# Mutational analysis of a nanobody against a DUF2849 domain-containing protein

The target was a DUF2849 domain-containing protein from Alphaproteobacteria.

Target sequence: MARAFRPVVLTANDLVEGDVVWWTGTVWSRDVAEAAVFETPEAAEAAEAALNTPEHAACTVGIVRVEVEMRDGAPFPTLRREQIRAERRPTFDYLPTSKVSEAA

Starting nanobody, numbered sequentially: QVQLQESGGGLVQPGGSLRLSCAASGSLSSNNVMGWYRQVPGKERELVATITSGGGTNFADSARGRFTISRGNAKNTVYLQMNNLKPEDTAVYYCWSLGFSRYAKITWGQGTQVTVSS

Computed backbone of the complex, before any changes:
């Protein structure tokens, strides 16, 4: 059976720092909970096209749609790879202090 | 809530120009995206142009170089200037706006007919 359209958010990586970022509708945020949620494919297409400009290409790379579901009023990626990105874990986040072990 | 009203459509000869206008009324947030969409009956719809509240623009390949998009001084009106029109530009043109609260919600205008024919 064809799947109904599921909500999406837009994600990218900061061009300079490489950090995972999520589009809020006005700015890029490191917190997926602040991401704008698109409930129709037309809205997502329009937003993605609006971000395809020289000023955004100068600061982000890899703008893509990520399927989400709503948990406690905030978007939650449905794919594990994107859940890991939303936790903001660097590839080398092993640090010797206990305060870092829980940060994402 | 936002309401959109298009105007400026009509019949024009190939190579001609038209300027479409879209007036937004109601609660248009200061941070928004607006743009134009077109549909030829029986074919897939096509996103034509976008403009952000900061003035950034983007265009479909079919429109790039021939169309420009701009905002009025109060930012509640958006214009699509269409130059060097071709018969394949014939379509119903829809204004839209993308507003944000928690959910990005698109609002559509009623559409205006553009016909390019000799």
């Amino acid at each position: 059976m064809a799947r109904a359209f599921r909500p999406v958010v837009l994600t990218a990586n900061d061009l300079v720092e490489g950090d995972v970022v999520w589009w809020t509708g006005t700015v890029w945020s490191r917190d997926v909970a602040e991401a704008a949620v698109f409930e129709t494919p037309e809205a997502a297409e329009a937003a993605e096209a609006a971000l395809n400009t020289p000023e955004h290409a100068a600061c982000t790379v890899g703008i893509v749609r990520v399927e989400v579901e709503m948990r406690d009023g905030a978007p939650f990626p449905t794919l594990r790879r994107e859940q890991i990105r939303a936790e903001r874990r660097p590839t080398f986040d092993y640090l010797p202090t206990s305060k870092v072990s829980e940060a994402a | 809530q936002v309401q959109l009203q298009e105007s400026g459509g009509g019949l024009v000869q190939p190579g001609g120009s038209l300027r479409l206008s879209c007036a937004a009324s109601g609660s248009l947030s200061s941070n928004n995206v607006m743009g134009w969409y077109r549909q030829v009956p029986g074919k897939e719809r096509e996103l034509v142009a976008t403009i952000t509240s900061g003035g950034g623009t983007n265009f479909a390949d079919s429109a790039r170089g021939r169309f420009t998009i701009s905002r009025g001084n109060a930012k509640n009106t958006v214009y699509l200037q269409m130059n060097n029109l071709k018969p394949e530009d014939t379509a119903v043109y829809y204004c839209w706006s993308l507003g944000f609260s928690r959910y990005a919600k698109i609002t559509w205008g009623q559409g205006t007919q553009v016909t390019v024919s000799s």

All structures and binding effects described here, however plausible, were computed rather than measured.

## 1. N31S and T50S

The first candidate combined N31S in CDR1 with T50S in CDR2 and scored below the starting design, which remained the working design. Binder Asn31 had rested against target Thr26, and binder Thr50 against the target's helical Ala49 and Ala50. The candidate could not be placed reliably, but the smaller serines may have covered these surfaces less well.

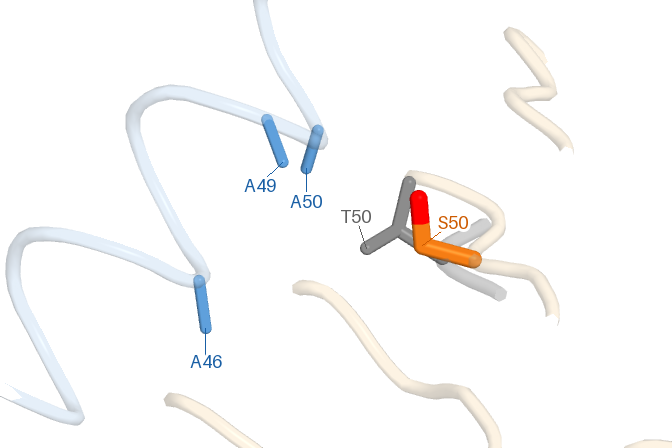
T50S near target Ala46, Ala49 and Ala50, with the old side chain gray, the new one orange and target residues blue. Throughout, dashed lines are the polar contacts of just the one model drawn; the text goes by what most predictions agree on, which may be fewer bonds.

## 2. L98R and A104S

With L98R and A104S in CDR3, predicted binding was much weaker. Leu98 had contacted target Phe38, Ala43 and Ala47, while binder Ala104 had touched target Phe38 and paired its backbone with Val37. No dependable pose emerged. Either a charge or a hydroxyl could have been costly to bury in this nonpolar patch.

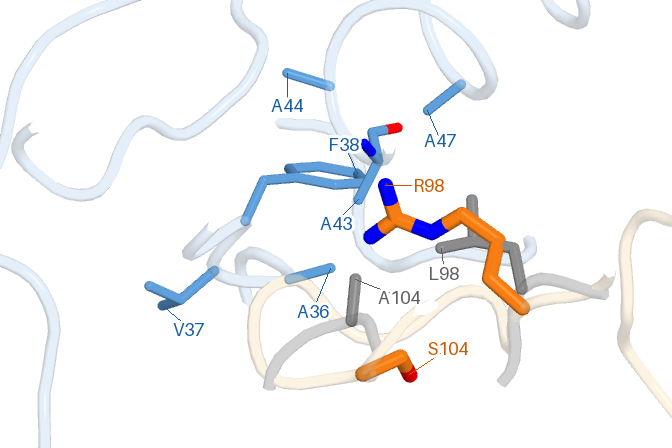
L98R and A104S overlaid on the earlier pose, near target Val37, Phe38, Ala43 and Ala47.

## 3. N31L and F100M

Pairing N31L with the CDR3 mutation F100M reduced predicted binding and left the binding mode uncertain. Phe100 had lain across target Gly25, Ala36 and Phe38, a surface that may suit a flat ring better than flexible methionine. Losing the binder's amide beside target Thr26 could also have mattered.

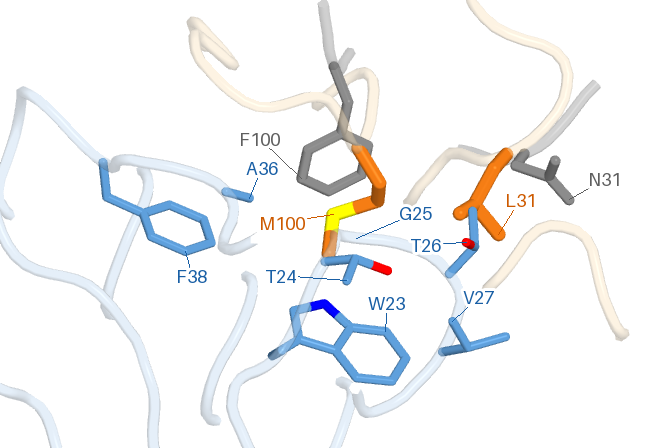
F100M and N31L overlaid on the earlier pose, near target Gly25, Thr26, Ala36 and Phe38.

## 4. T57A and F100Y

The candidate carrying T57A in CDR2 and F100Y ranked far higher and became the working design. Tyr100 kept the ring's contacts with target Gly25, Ala36 and Phe38, and added packing and a hydrogen bond with target Trp23. Binder Thr57 had only grazed target Thr53, and its replacement made no lasting contact. The tyrosine hydroxyl was therefore the likelier cause, although neither mutation was tested alone.

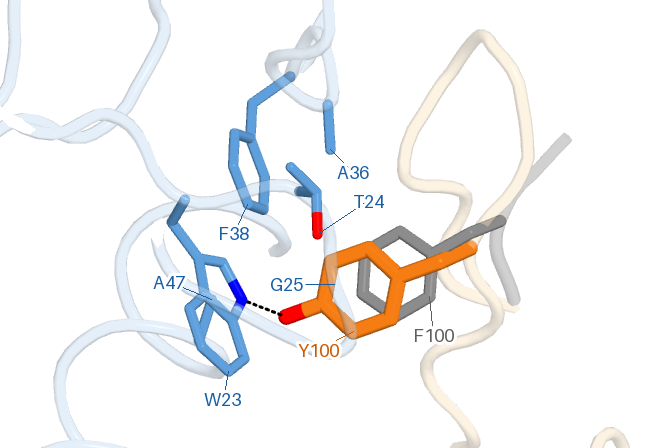
F100Y beside target Trp23, Gly25, Ala36 and Phe38.

## 5. Y100H and A104I

Together, Y100H and A104I were predicted to be strongly deleterious. The complex was not modelled with confidence. Histidine may have been too short to reproduce tyrosine's bond to target Trp23, and branched isoleucine may have crowded the backbone pairing with target Val37.

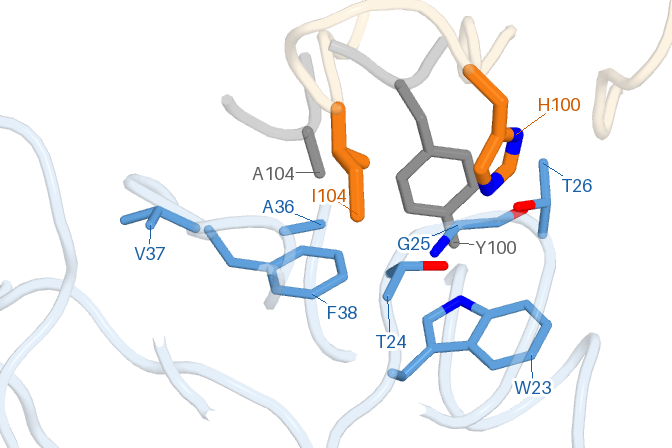
Y100H and A104I superposed on the earlier pose, with target Trp23, Val37 and Phe38.

## 6. N58D and Y103I

Predicted binding was essentially unchanged by N58D in CDR2 and Y103I in CDR3, and neither was kept. Asp58 lost asparagine's hydrogen bonds to the backbone of target Ala49 and Asn52, consistent with its lack of a side-chain donor. Binder Ile103 still packed against target Val37 and Glu39, suggesting that a ring was dispensable there. Binder Arg102 lost its bond to target Ala35, but binder Thr52 gained packing against target Ala50 and a hydrogen bond to Glu55, perhaps compensating.

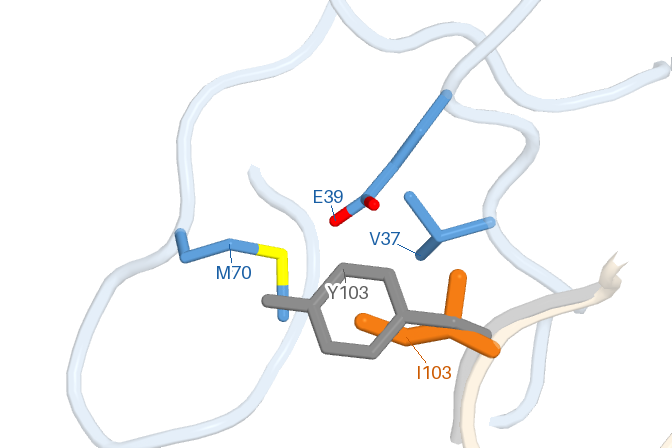
Y103I beside target Val37, Glu39 and Met70.

## 7. Y100F and A104M

The Y100F and A104M candidate scored far below the working design and had no reliable placement. Phenylalanine lacked the hydroxyl that could bond to target Trp23. Because the starting design had adopted a defined pose with Phe100, methionine's bulk near target Val37 and Phe38 probably added to the damage.

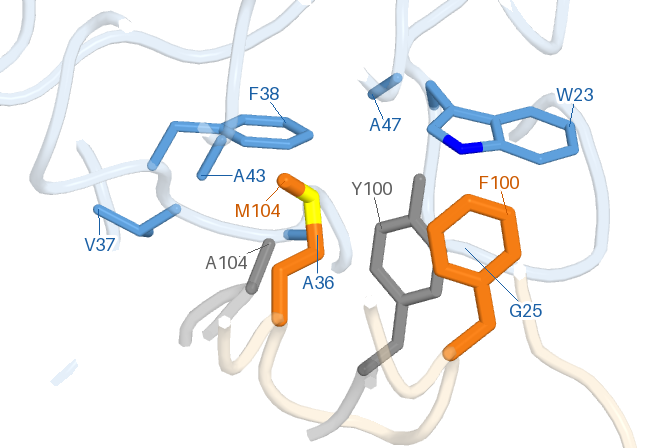
Y100F and A104M overlaid on the earlier pose, near target Trp23, Val37 and Phe38.

## 8. N31L and Y100D

Combining N31L with Y100D greatly reduced predicted binding. In the working design, Asn31 touched target Thr26 and hydrogen-bonded to the Gly25 backbone, a bond that a leucine side chain cannot make. The new contacts were uncertain, but aspartate would have replaced the ring on target Ala36 and Phe38 with a short, charged group.

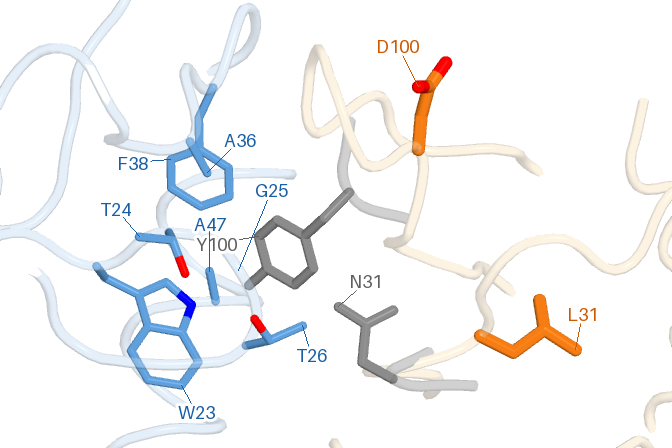
Y100D and N31L near target Trp23, Gly25, Thr26 and Phe38.

## 9. N58Q and L98Q

Introducing glutamines through N58Q and L98Q gave a candidate that ranked far lower, with no trustworthy pose. The longer Gln58 may have misplaced the amide that had bonded to target Ala49 and Asn52. Binder Gln98 would have brought a polar group against target Ala43 and Ala47, whose methyl groups offer no hydrogen bonds.

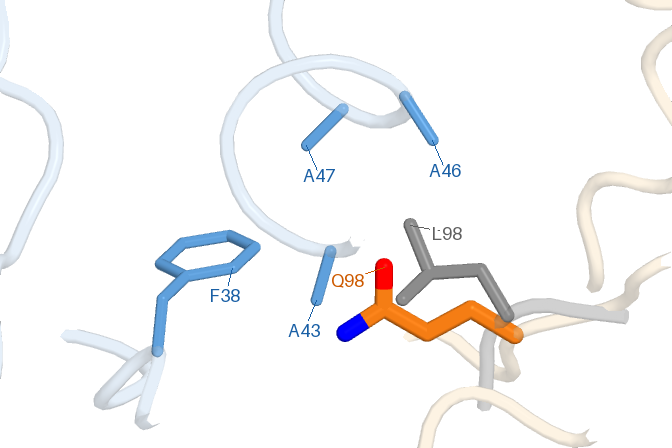
L98Q superposed on the earlier pose, with target Phe38, Ala43, Ala46 and Ala47.

## 10. T52L and Y103R

Predicted binding was much weaker with T52L in CDR2 and Y103R. Leu52 packed against target Ala50, which threonine had only brushed. Binder Arg103 formed a salt bridge with target Glu39 but left Val37, and binder Leu98 gained contact with target Phe38. Meanwhile, binder Arg102 lost its bonds to the backbone of target Ala33 and Val37, which may have outweighed the gains.

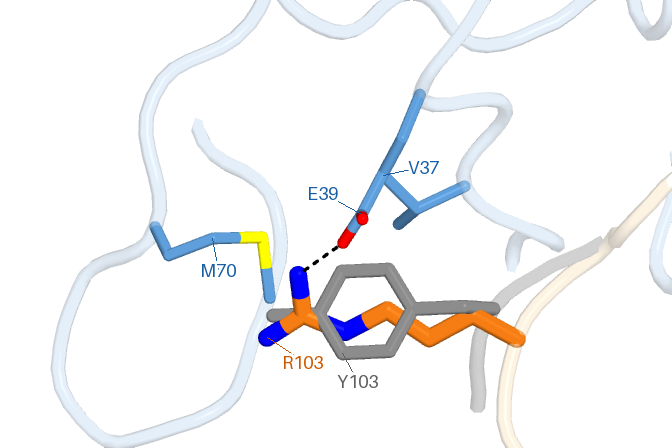
Y103R beside target Val37, Glu39 and Met70.

## 11. Y100H and R102Y

The CDR3 pair Y100H and R102Y scored far below the working design and yielded no convincing complex. Arg102 had hydrogen-bonded to the backbone of target Ala33, Ala35 and Gly73, and paired its own backbone with target Val37. Tyrosine probably could not replace arginine's multiple donors, while histidine again put the bond to target Trp23 at risk.

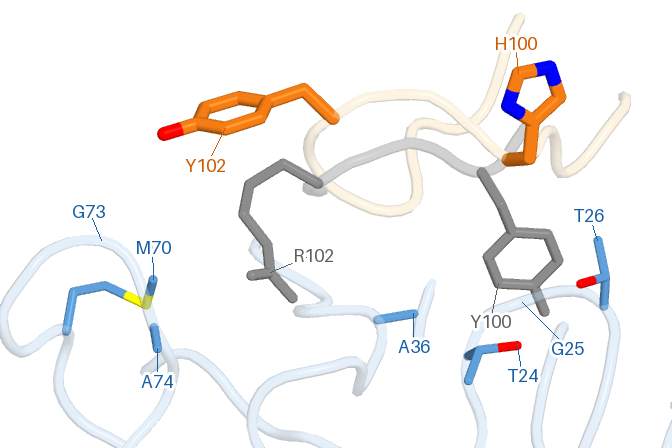
R102Y and Y100H near target Gly25, Ala36, Met70 and Gly73.

## 12. W96F and A104F

The CDR3 mutations W96F and A104F were jointly predicted to be highly deleterious, and the pose was unresolved. Trp96 had covered target Ala46, which a smaller ring might reach less well. A ring in place of binder Ala104 may have obstructed the close approach to target Val37 and Phe38.

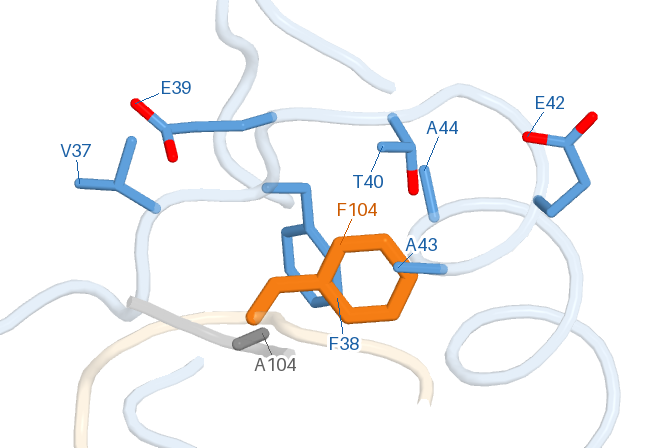
A104F overlaid on the earlier pose, near target Val37, Phe38, Glu39 and Ala43.

## 13. N58T and I106M

Predicted binding improved with N58T and the CDR3 mutation I106M, and both entered the working design. Thr58 kept the hydrogen bond to the backbone of target Ala49 but not that to Asn52. Binder Met106 contacted target Glu42 and Ala43, as isoleucine had, and binder framework residue Leu47 newly reached target Ala46. A closer fit along the helix was possible, but the contacts did not single out either mutation.

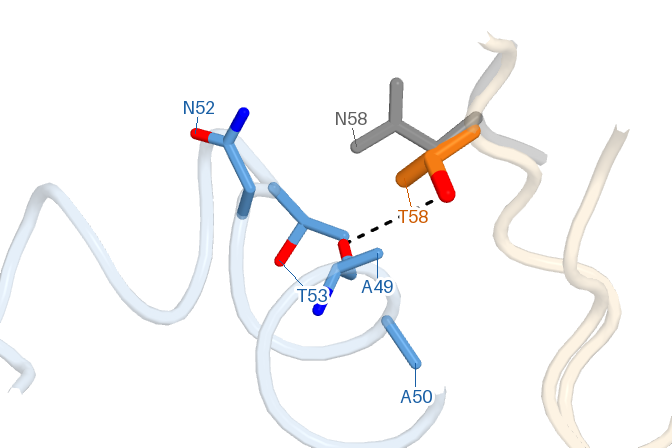
N58T beside target Ala49, Ala50, Asn52 and Thr53.

## 14. Y103F and M106W

The candidate with Y103F and M106W ranked far lower than the new working design. Both positions kept their packing partners, while binder Phe103, Trp106 and Leu98 added target Met70, Ala46 and Phe38, respectively. However, binder Arg102 lost its backbone pairing with target Val37, as in candidate 10. The bulky tryptophan may have shifted the loop at a cost that extra packing did not repay.

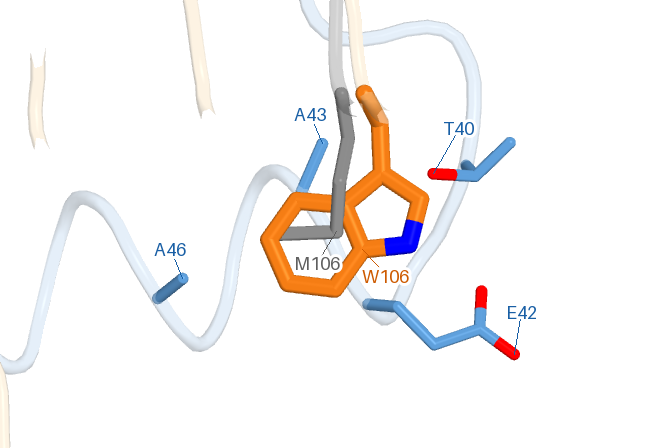
M106W beside target Thr40, Glu42, Ala43 and Ala46.

## 15. T58M and Y100N

T58M with Y100N weakened predicted binding. Met58 exchanged a hydrogen bond for packing against target Ala49, Asn52 and Thr53, and binder Asn100 touched target Thr26 instead of tyrosine's partners. Binder Asn31 and Arg102 lost bonds to target Gly25 and Ala35, respectively, and binder Leu47 left target Ala46. New contacts from binder Thr50 and Thr52 apparently did not make up the difference.

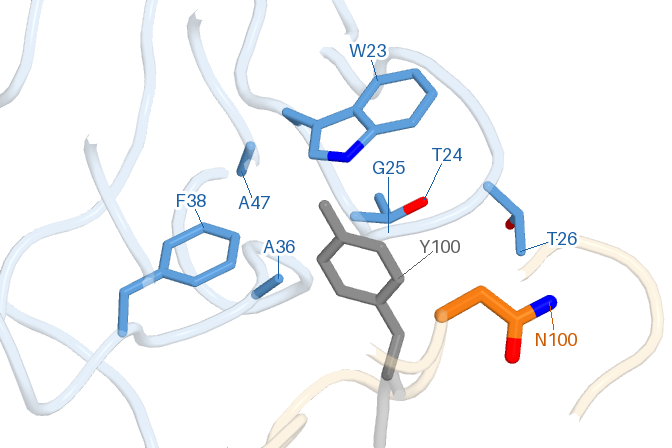
Y100N near target Trp23, Gly25, Thr26 and Phe38.

## 16. G99E and S101G

G99E and S101G, both in CDR3, were predicted to be beneficial as a pair and were carried forward. Position 99 had no persistent target contact before or after, and position 101 only skimmed target Ala36 in both designs. The contacts thus did not explain the gain, although the loop's conformational preferences may have changed.

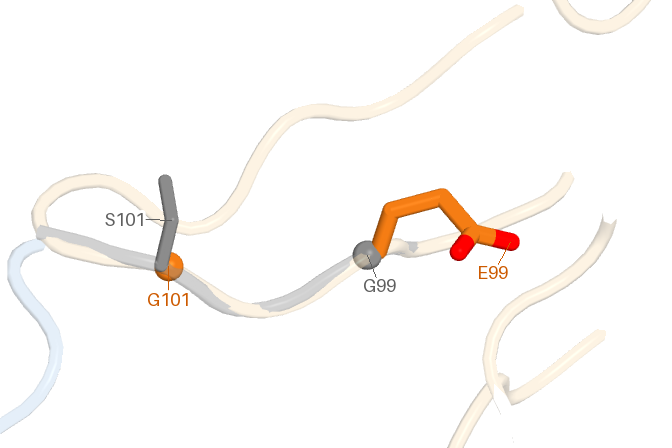
S101G and G99E, with no target residue near enough to be drawn.

## Final design and target preferences

Candidate 16, carrying T57A, N58T, G99E, F100Y, S101G and I106M, was the best design overall and ranked far above the start. Its interface was predicted with moderate confidence.

Final sequence: QVQLQESGGGLVQPGGSLRLSCAASGSLSSNNVMGWYRQVPGKERELVATITSGGGATFADSARGRFTISRGNAKNTVYLQMNNLKPEDTAVYYCWSLEYGRYAKMTWGQGTQVTVSS

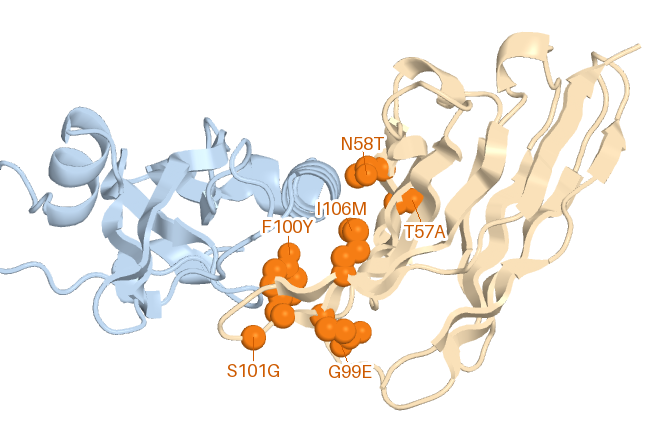
The final complex, with the target pale blue, the binder pale orange and side chains that differ from the start as orange spheres.

The predictions favored an interface carried mainly by CDR3. Tyr100 supplied a ring for target Gly25, Ala36 and Phe38 and a hydrogen bond for Trp23. Binder Arg102 supplied donors to the target backbone and, with the small Ala104, paired its main chain with target Val37. Binder position 103 appeared to accept tyrosine or isoleucine.

Along the alanine-rich target helix, the favored binder residues were nonpolar Val33, Leu47, Trp96, Leu98 and Met106, with a compact hydrogen-bond donor at position 58. In the final model, framework Tyr37 also hydrogen-bonded to target Glu42 and Glu45.

The predictions disfavored candidates that enlarged binder Ala104, put polar groups at position 98, or replaced Tyr100 or Arg102, although every mutation was tested in a pair. Added packing or a salt bridge did not improve predicted binding when Arg102 lost its backbone pairing with target Val37.